# Redesigning an antibody against a Deinococcus DUF2283 protein

The target is a small DUF2283 domain-containing protein from an unclassified Deinococcus, and the sequence used here may be just one domain of it.

Target sequence: MEIRIDEQANAAYIRLASGKVHETRTVGEFHVDYARSGKVLGIEILGLRQYLEKHGSIKIPPRLLQQANAA

The binder is an antibody Fv, starting as: VH: QVQLVESGGGVVQPGRSLRLSCAASGFYFLLYSLHWVRQAPGKGLEWVAVMSSNGDSADYVDSVKGRFTISRDNSKNTLYLQMNRLRAEDTAVYYCARALSFILEVGGKTKTYGMDVWGQGTTVTVSS VL: DIQMTQSPSSLSASVGDRVTITCRASQGISNNLGWYQQKPGKAPKRLIYAASKLDSGVPSRFSGSGSGTEFTLTISSVQPEDFVTYYCLQYYSSRLTFGGGTKVEIK

Modelled complex:
Amino acid sequence: MEIRIDEQANAAYIRLASGKVHETRTVGEFHVDYARSGKVLGIEILGLRQYLEKHGSIKIPPRLLQQANAA
Amino acid sequence: QVQLVESGGGVVQPGRSLRLSCAASGFYFLLYSLHWVRQAPGKGLEWVAVMSSNGDSADYVDSVKGRFTISRDNSKNTLYLQMNRLRAEDTAVYYCARALSFILEVGGKTKTYGMDVWGQGTTVTVSS
Amino acid sequence: DIQMTQSPSSLSASVGDRVTITCRASQGISNNLGWYQQKPGKAPKRLIYAASKLDSGVPSRFSGSGSGTEFTLTISSVQPEDFVTYYCLQYYSSRLTFGGGTKVEIK
Repeated sequence: MEIRIDEQANAAYIRLASGKVHETRTVGEFHVDYARSGKVLGIEILGLRQYLEKHGSIKIPPRLLQQANAA
Repeated sequence: QVQLVESGGGVVQPGRSLRLSCAASGFYFLLYSLHWVRQAPGKGLEWVAVMSSNGDSADYVDSVKGRFTISRDNSKNTLYLQMNRLRAEDTAVYYCARALSFILEVGGKTKTYGMDVWGQGTTVTVSS
Repeated sequence: DIQMTQSPSSLSASVGDRVTITCRASQGISNNLGWYQQKPGKAPKRLIYAASKLDSGVPSRFSGSGSGTEFTLTISSVQPEDFVTYYCLQYYSSRLTFGGGTKVEIK
């Protein structure tokens, strides 16, 4: 698991698995990158400051972690 | 510019109290856990305490547990260390440091990358 | 708590020498290890994180290796400014611990 912060874009990216991105979907407050298999590859938070003011920390939903580990 | 500035050090008698402050600027305070690290004269580094990024949890080195309280005020971008019942062995330079940190929702586990930015330190001397 | 045994406590080297410093953890910590440099009268500065990743702005002569319980900091060709003190730090647990430090001295 790796995290990148882009302060200029007010965004964070959390890489959960390697692979080629097939599509990106909005899941709650996240933009989630999926492989063709449906495996979760990464999570992007847009509006990072606003997210942190609301939640206090970055909280990854369990189901997205499970989908990053799926075969 | 990322900056941490400690203050509140001084010379005090054993048994007295001091409150240290660490003012943070130039970064998203809520992404970071914050730490106090101390260094006695001529000695190595000793980690003292951590406060989680959201302010919900803390941990301490055993020698200060029950005497020191770490806290943070996210509205002021400031970390504190309340030091009660000070002892001669608490004499040190006290550093504030940040560590990129986040909480995984499952199990509440914290992922950190170690301390990357440090303040200049503030000196605490405990002597009779 | 996780104990970090750093060795040697001091060493002497000449400019251009290869310097190796080791840290041993009392239990497995995966790659949750950092290396820090401290000049006299200054706050520590991070050199290496995740056991082997070079921090921004750190000269390429510094490298880190290891995983689990044994870790090494290497300076491939020591420069005059490198004759200072180095510490390892484990951040596997919420209770962080430093190694005892290694003072690198000019021969």

The site combines strand residues (M1, E2, I3, I5, N10, I14), helical residues (L48, R49, L52, P62, L65) and loops (E7 and G56 through P61). Antibody residues carry H: for the heavy chain or L: for the light chain, numbered sequentially along each, while target residues have no prefix.

All structures and binding effects here come from computation, and none has been measured in a laboratory. At each step a script makes substitutions in the template, meaning the best design so far. The first template is the starting Fv, which the calculation cannot place reliably on the target.

Step 1. H:L104F + H:Y113I swaps an aliphatic side chain for an aromatic one in CDR-H3 and does the reverse farther along the loop. Neither original residue has an established contact. The pair is predicted to impair binding. The placement stays uncertain, so there is no structural basis for blaming either substitution.

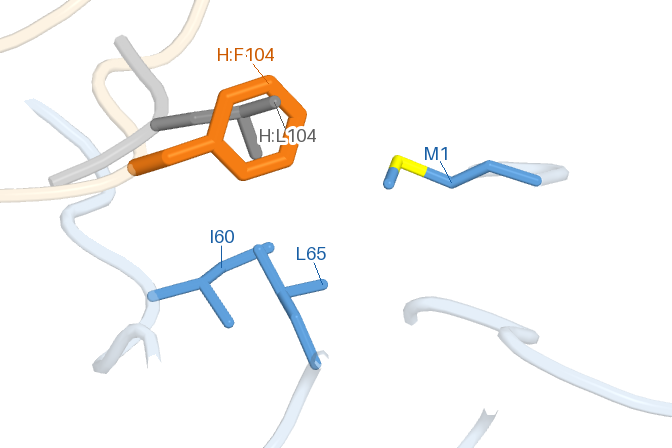
H:L104F near M1, I60 and L65, with the old side chain in gray, the new one in orange and target residues in blue. Dashes in these pictures mark polar contacts in a single prediction; the text goes by what most predictions agree on, which may be fewer bonds.

Step 2. H:L30R + H:L31R turns neighboring CDR-H1 leucines, whose partners are unknown, into arginines. Predicted affinity falls, and the complex remains ill-defined. Long, charged side chains are costly to bury, which could matter if this loop meets a nonpolar surface.

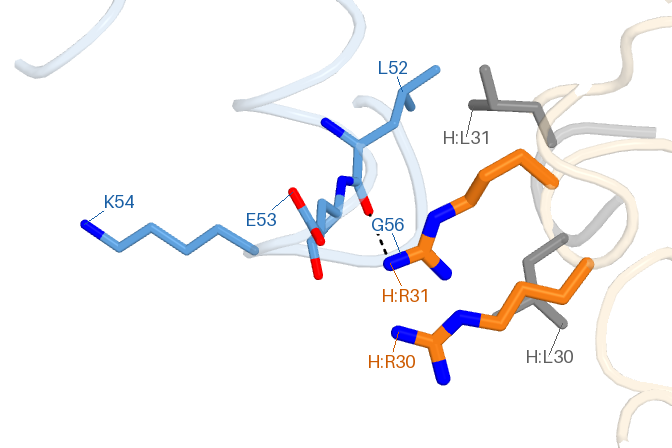
H:L30R + H:L31R near L52, E53, K54 and G56, with the old binder laid onto the new pose.

Step 3. H:Y28D + H:L31W puts an acid and a bulky indole into CDR-H1, again at positions without dependable contacts. The calculation disfavors the combination. No clear binding mode emerges, leaving the effects of charge and bulk unresolved.

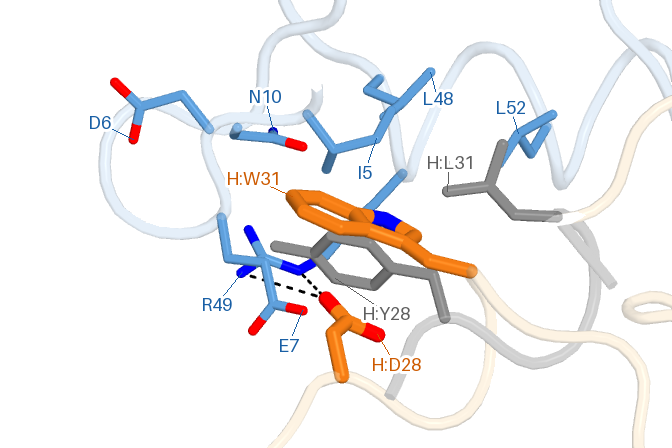
H:Y28D + H:L31W near I5, E7, N10, L48, R49 and L52.

Step 4. H:Y28R + H:E105V adds a positive charge to CDR-H1 and removes a negative one from CDR-H3. What the tyrosine and glutamate touch is not yet known. The change is predicted to destabilize the complex, and the geometry is too uncertain to say why.

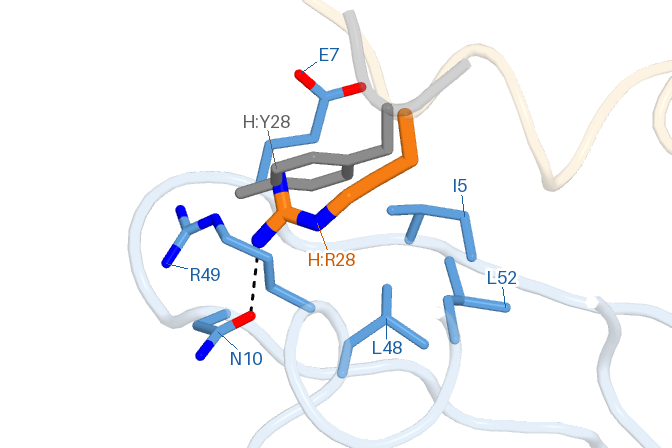
H:Y28R near I5, E7, N10, L48, R49 and L52.

Step 5. H:L104I moves a side-chain branch closer to the backbone in CDR-H3, at a leucine with no assigned partner. Predicted affinity is about the same. The Fv still lacks a settled position, and the template stays as it is.

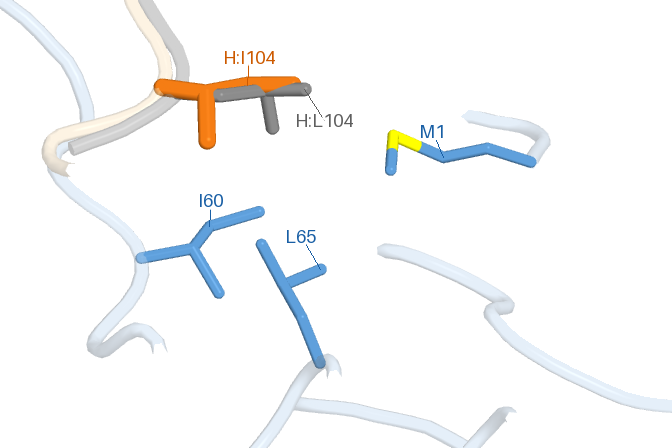
H:L104I near M1, I60 and L65.

Step 6. H:N54T + H:E105F combines a modest polar swap in CDR-H2 with an acid-to-aromatic swap in CDR-H3. Neither old residue has a trustworthy contact. Together they are predicted to impair binding. An extra hydrophobic ring does not anchor the Fv here, and the structure offers no explanation for the decline.

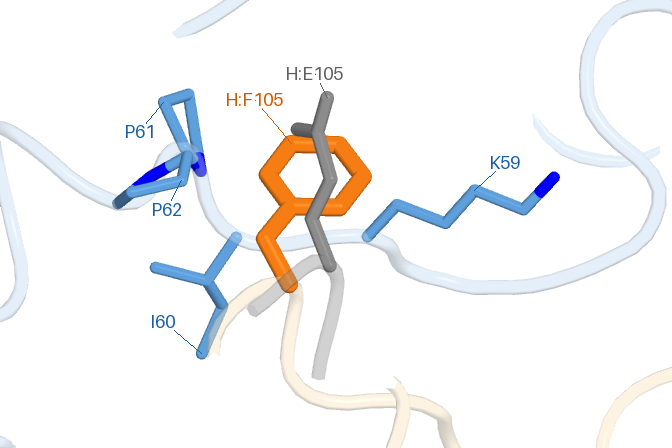
H:E105F near K59, I60, P61 and P62.

Step 7. H:D56R reverses the charge of a CDR-H2 residue whose surroundings in the complex are undetermined. The calculation is essentially indifferent. The arginine makes no lasting contact with the target, which may be why its charge matters so little. The starting Fv remains the template.

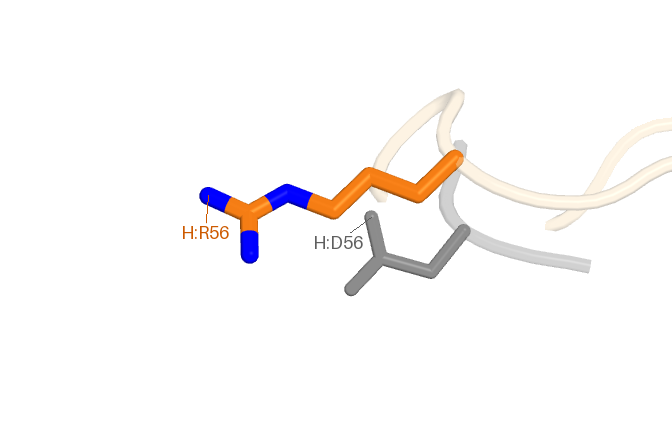
H:D56R, with no target residue close enough to be drawn.

Step 8. H:L31A + H:V106D trims a CDR-H1 leucine to a methyl group and replaces a CDR-H3 valine with an acid, both at positions with no established contacts. The pair is predicted to stabilize the complex and becomes the new template. The Fv now has a defined position, with H:A31 grazing I5 and L52 and H:D106 lightly touching P62. Alanine may let CDR-H1 sit closer to the target, and aspartate may suit a partly exposed spot, but this step cannot divide the credit.

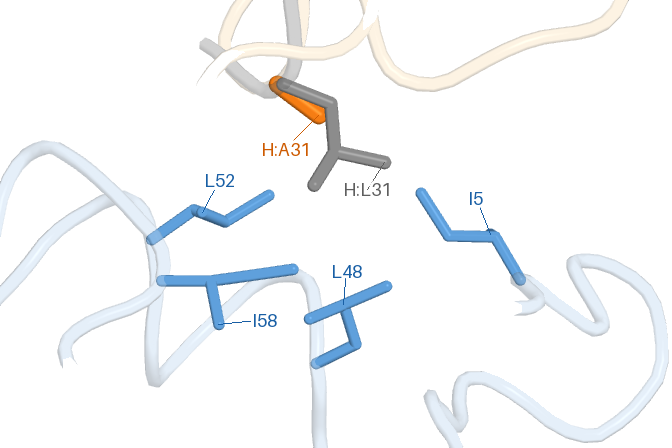
H:L31A near I5, L48, L52 and I58.

Step 9. H:Y28R + H:F102L removes an aromatic ring from both CDR-H1 and CDR-H3. In the new template, H:Y28 rests against E7, L48 and R49, and hydrogen-bonds with E7 through main-chain atoms on both sides. H:F102 lies against M1, I3 and I58. Predicted affinity falls sharply, and the defined placement is lost. Arginine could be repelled by R49, and leucine may fill the hydrophobic patch less fully than phenylalanine. Either or both could be responsible.

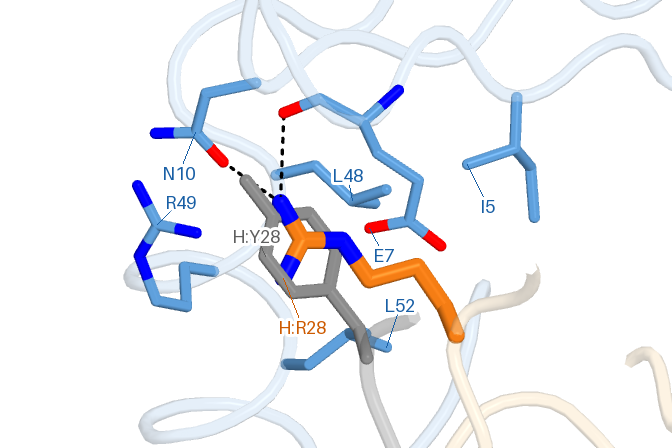
H:Y28R near I5, E7, N10, L48, R49 and L52.

Step 10. H:F102D + L:Y49R introduces a charge into each chain. The phenylalanine sits on M1, I3 and I58, while the light-chain framework tyrosine only brushes E2. The calculation strongly disfavors this design and no longer settles on an arrangement. A carboxylate facing nonpolar side chains is a plausible cause, since it would shed water without gaining a polar partner. The framework substitution may also contribute.

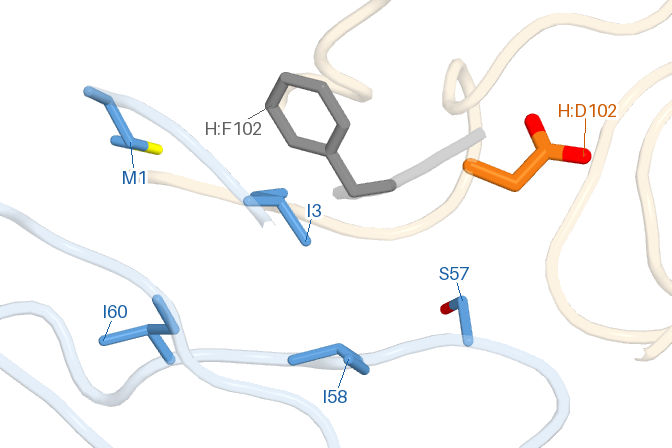
H:F102D near M1, I3, S57, I58 and I60.

Step 11. H:Y28G + L:Y49H deletes the side chain that lies along E7, L48 and R49, and puts a smaller ring at the position skimming E2. The pair is predicted to destabilize the complex severely, and the placement becomes unreliable. Glycine offers no side-chain packing and loosens the backbone. Every design lacking H:Y28 has been disfavored, which hints that the tyrosine matters, although each also carried another substitution.

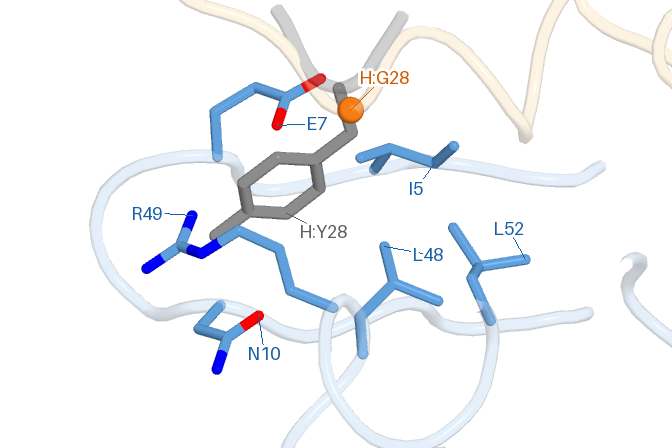
H:Y28G near I5, E7, N10, L48, R49 and L52.

Step 12. L:N32Y enlarges a CDR-L1 residue that has no persistent contact with the target. It is predicted to impair binding. The tyrosine finds no steady partner either, though elsewhere H:L30 gains contact with L52 and H:N54 with G56. These gains do not explain the decline, and they show that added contacts need not mean higher predicted affinity.

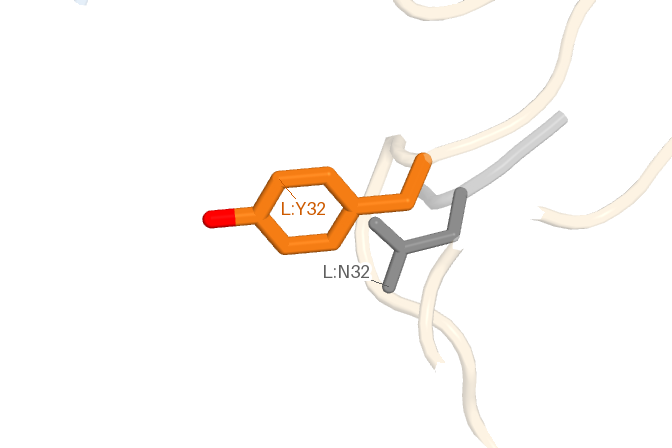
L:N32Y, with no target residue close enough to be drawn.

Step 13. H:A31L + L:K53Y restores the original leucine where alanine grazes I5 and L52, and replaces a CDR-L2 lysine that lightly touches M1 and E2. Predicted affinity falls, and the Fv loses its defined position even though H:D106 is still present. That fits a need for a small residue at H:31, where arginine and tryptophan also appeared in disfavored designs. However, losing the lysine's positive charge near E2 could matter too.

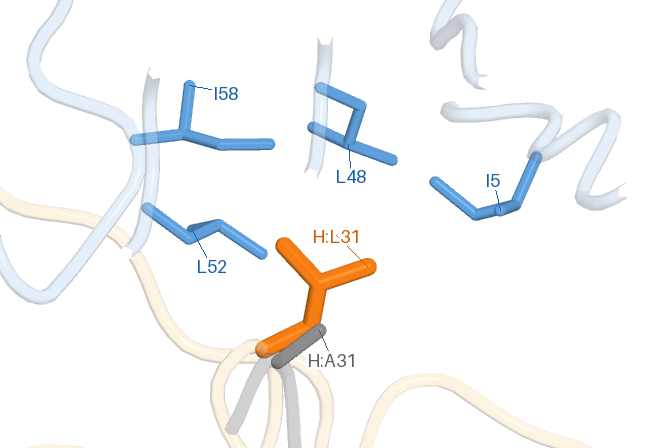
H:A31L near I5, L48, L52 and I58.

Step 14. H:I103Y alters a CDR-H3 residue that leans on K59 and forms backbone-to-backbone hydrogen bonds with I58 and I60, much like paired β-strands. The substitution is disfavored by the calculation. Tyrosine keeps all of those interactions, so the contacts do not account for the result. One possibility is that the compact, β-branched isoleucine better supports the extended backbone.

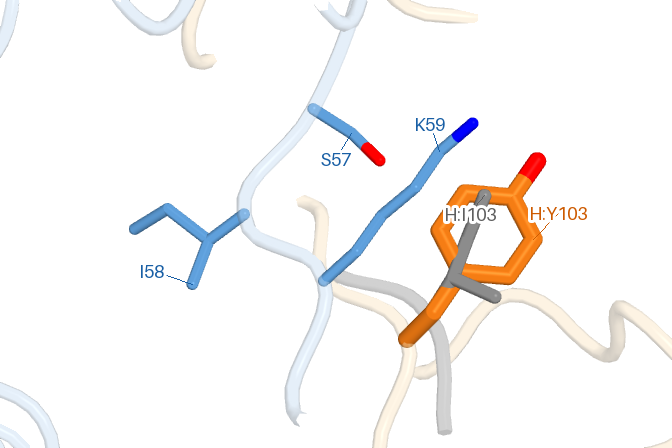
H:I103Y near S57, I58 and K59.

Step 15. H:L104I repeats the substitution from step 5, now in a template where the leucine rests on M1. This time predicted affinity rises, and the design becomes the template. The isoleucine contacts L65 instead of M1, and neighboring H:E105 gains contact with P62. Branching near the backbone may help this part of CDR-H3 lie along the target. The same swap made no appreciable difference earlier, suggesting that its value depends on the rest of the interface being in place.

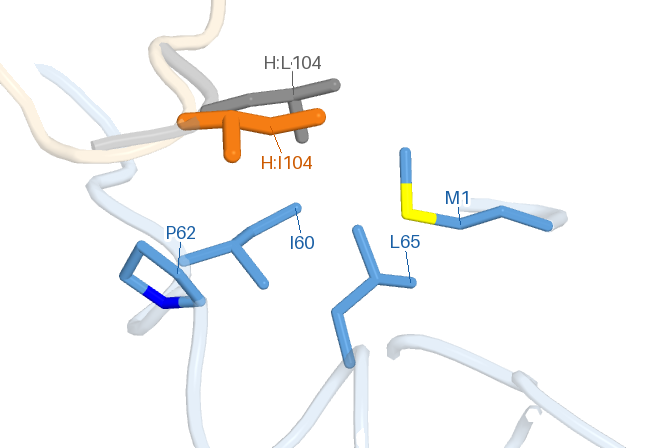
H:L104I near M1, I60, P62 and L65.

Step 16. H:L100P puts proline near the base of CDR-H3, replacing a leucine that contacts I3 and I5. It is predicted to improve binding greatly and is carried forward. Proline keeps only the I3 contact, but the interface shifts around it. H:F102 leaves M1 and I3 and picks up I14, H:L30 reaches G56, and H:Y28 gains L52 while giving up its hydrogen bond to the E7 backbone. Because proline restricts backbone rotation, the likely benefit is a better-shaped loop that lets other residues seat more closely.

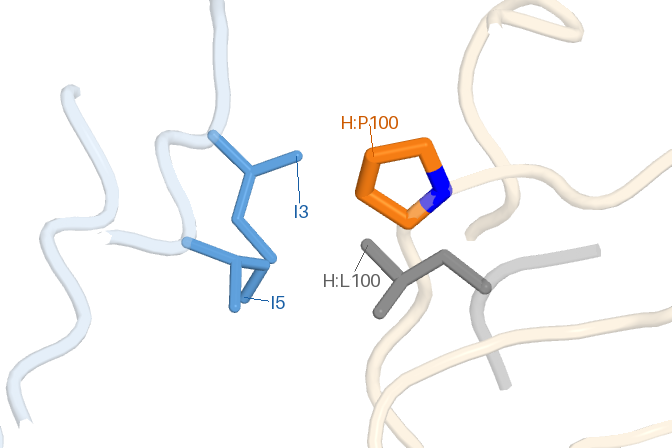
H:L100P near I3 and I5.

This last design is the best overall. It carries H:L31A + H:L100P + H:L104I + H:V106D, has a well-defined modelled interface, and is predicted to bind far better than the starting Fv.

Final design: VH: QVQLVESGGGVVQPGRSLRLSCAASGFYFLAYSLHWVRQAPGKGLEWVAVMSSNGDSADYVDSVKGRFTISRDNSKNTLYLQMNRLRAEDTAVYYCARAPSFIIEDGGKTKTYGMDVWGQGTTVTVSS VL: DIQMTQSPSSLSASVGDRVTITCRASQGISNNLGWYQQKPGKAPKRLIYAASKLDSGVPSRFSGSGSGTEFTLTISSVQPEDFVTYYCLQYYSSRLTFGGGTKVEIK

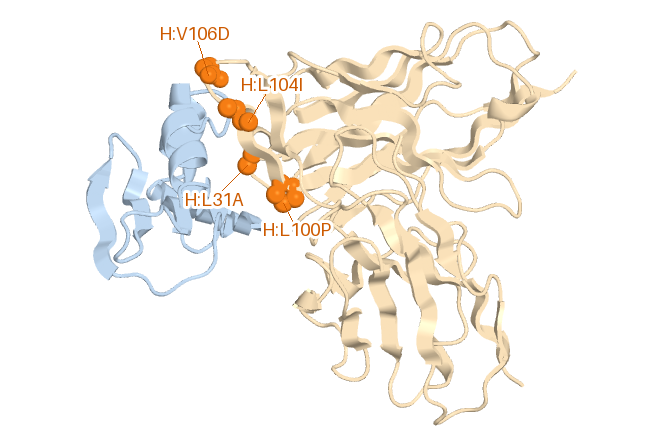
The whole final complex, with the target in pale blue, the binder in pale orange and the side chains that differ from the start as orange spheres.

What does this target want from a binder? The predictions favor a heavy-chain interface built on hydrophobic packing and backbone pairing. In CDR-H3, that means a large nonpolar ring at H:102 against I14, I58, I60 and L65, with proline at H:100 against I3. Isoleucine suits H:103, whose backbone pairs with I58 and I60, and also H:104, beside P62 and L65. H:E105 extends the pairing with I60 and lies against K59, while H:D106 meets P62.

In CDR-H1, the predictions favor keeping tyrosine at H:28, where it contacts E7, L48, R49 and L52 and hydrogen-bonds to E7 and N10. H:L30 covers L52 and G56, and a small residue appears to suit H:31, which joins H:Y32 against I5. H:Y113 meets E2 and I3, and L:K53 adds a light-chain contact with E2.

The clearest things to avoid are tyrosines at H:103 and L:32, each disfavored on its own. The calculations also argue against removing the rings at H:28 or H:102 and against bulk at H:31, although that evidence comes from paired substitutions and is less certain.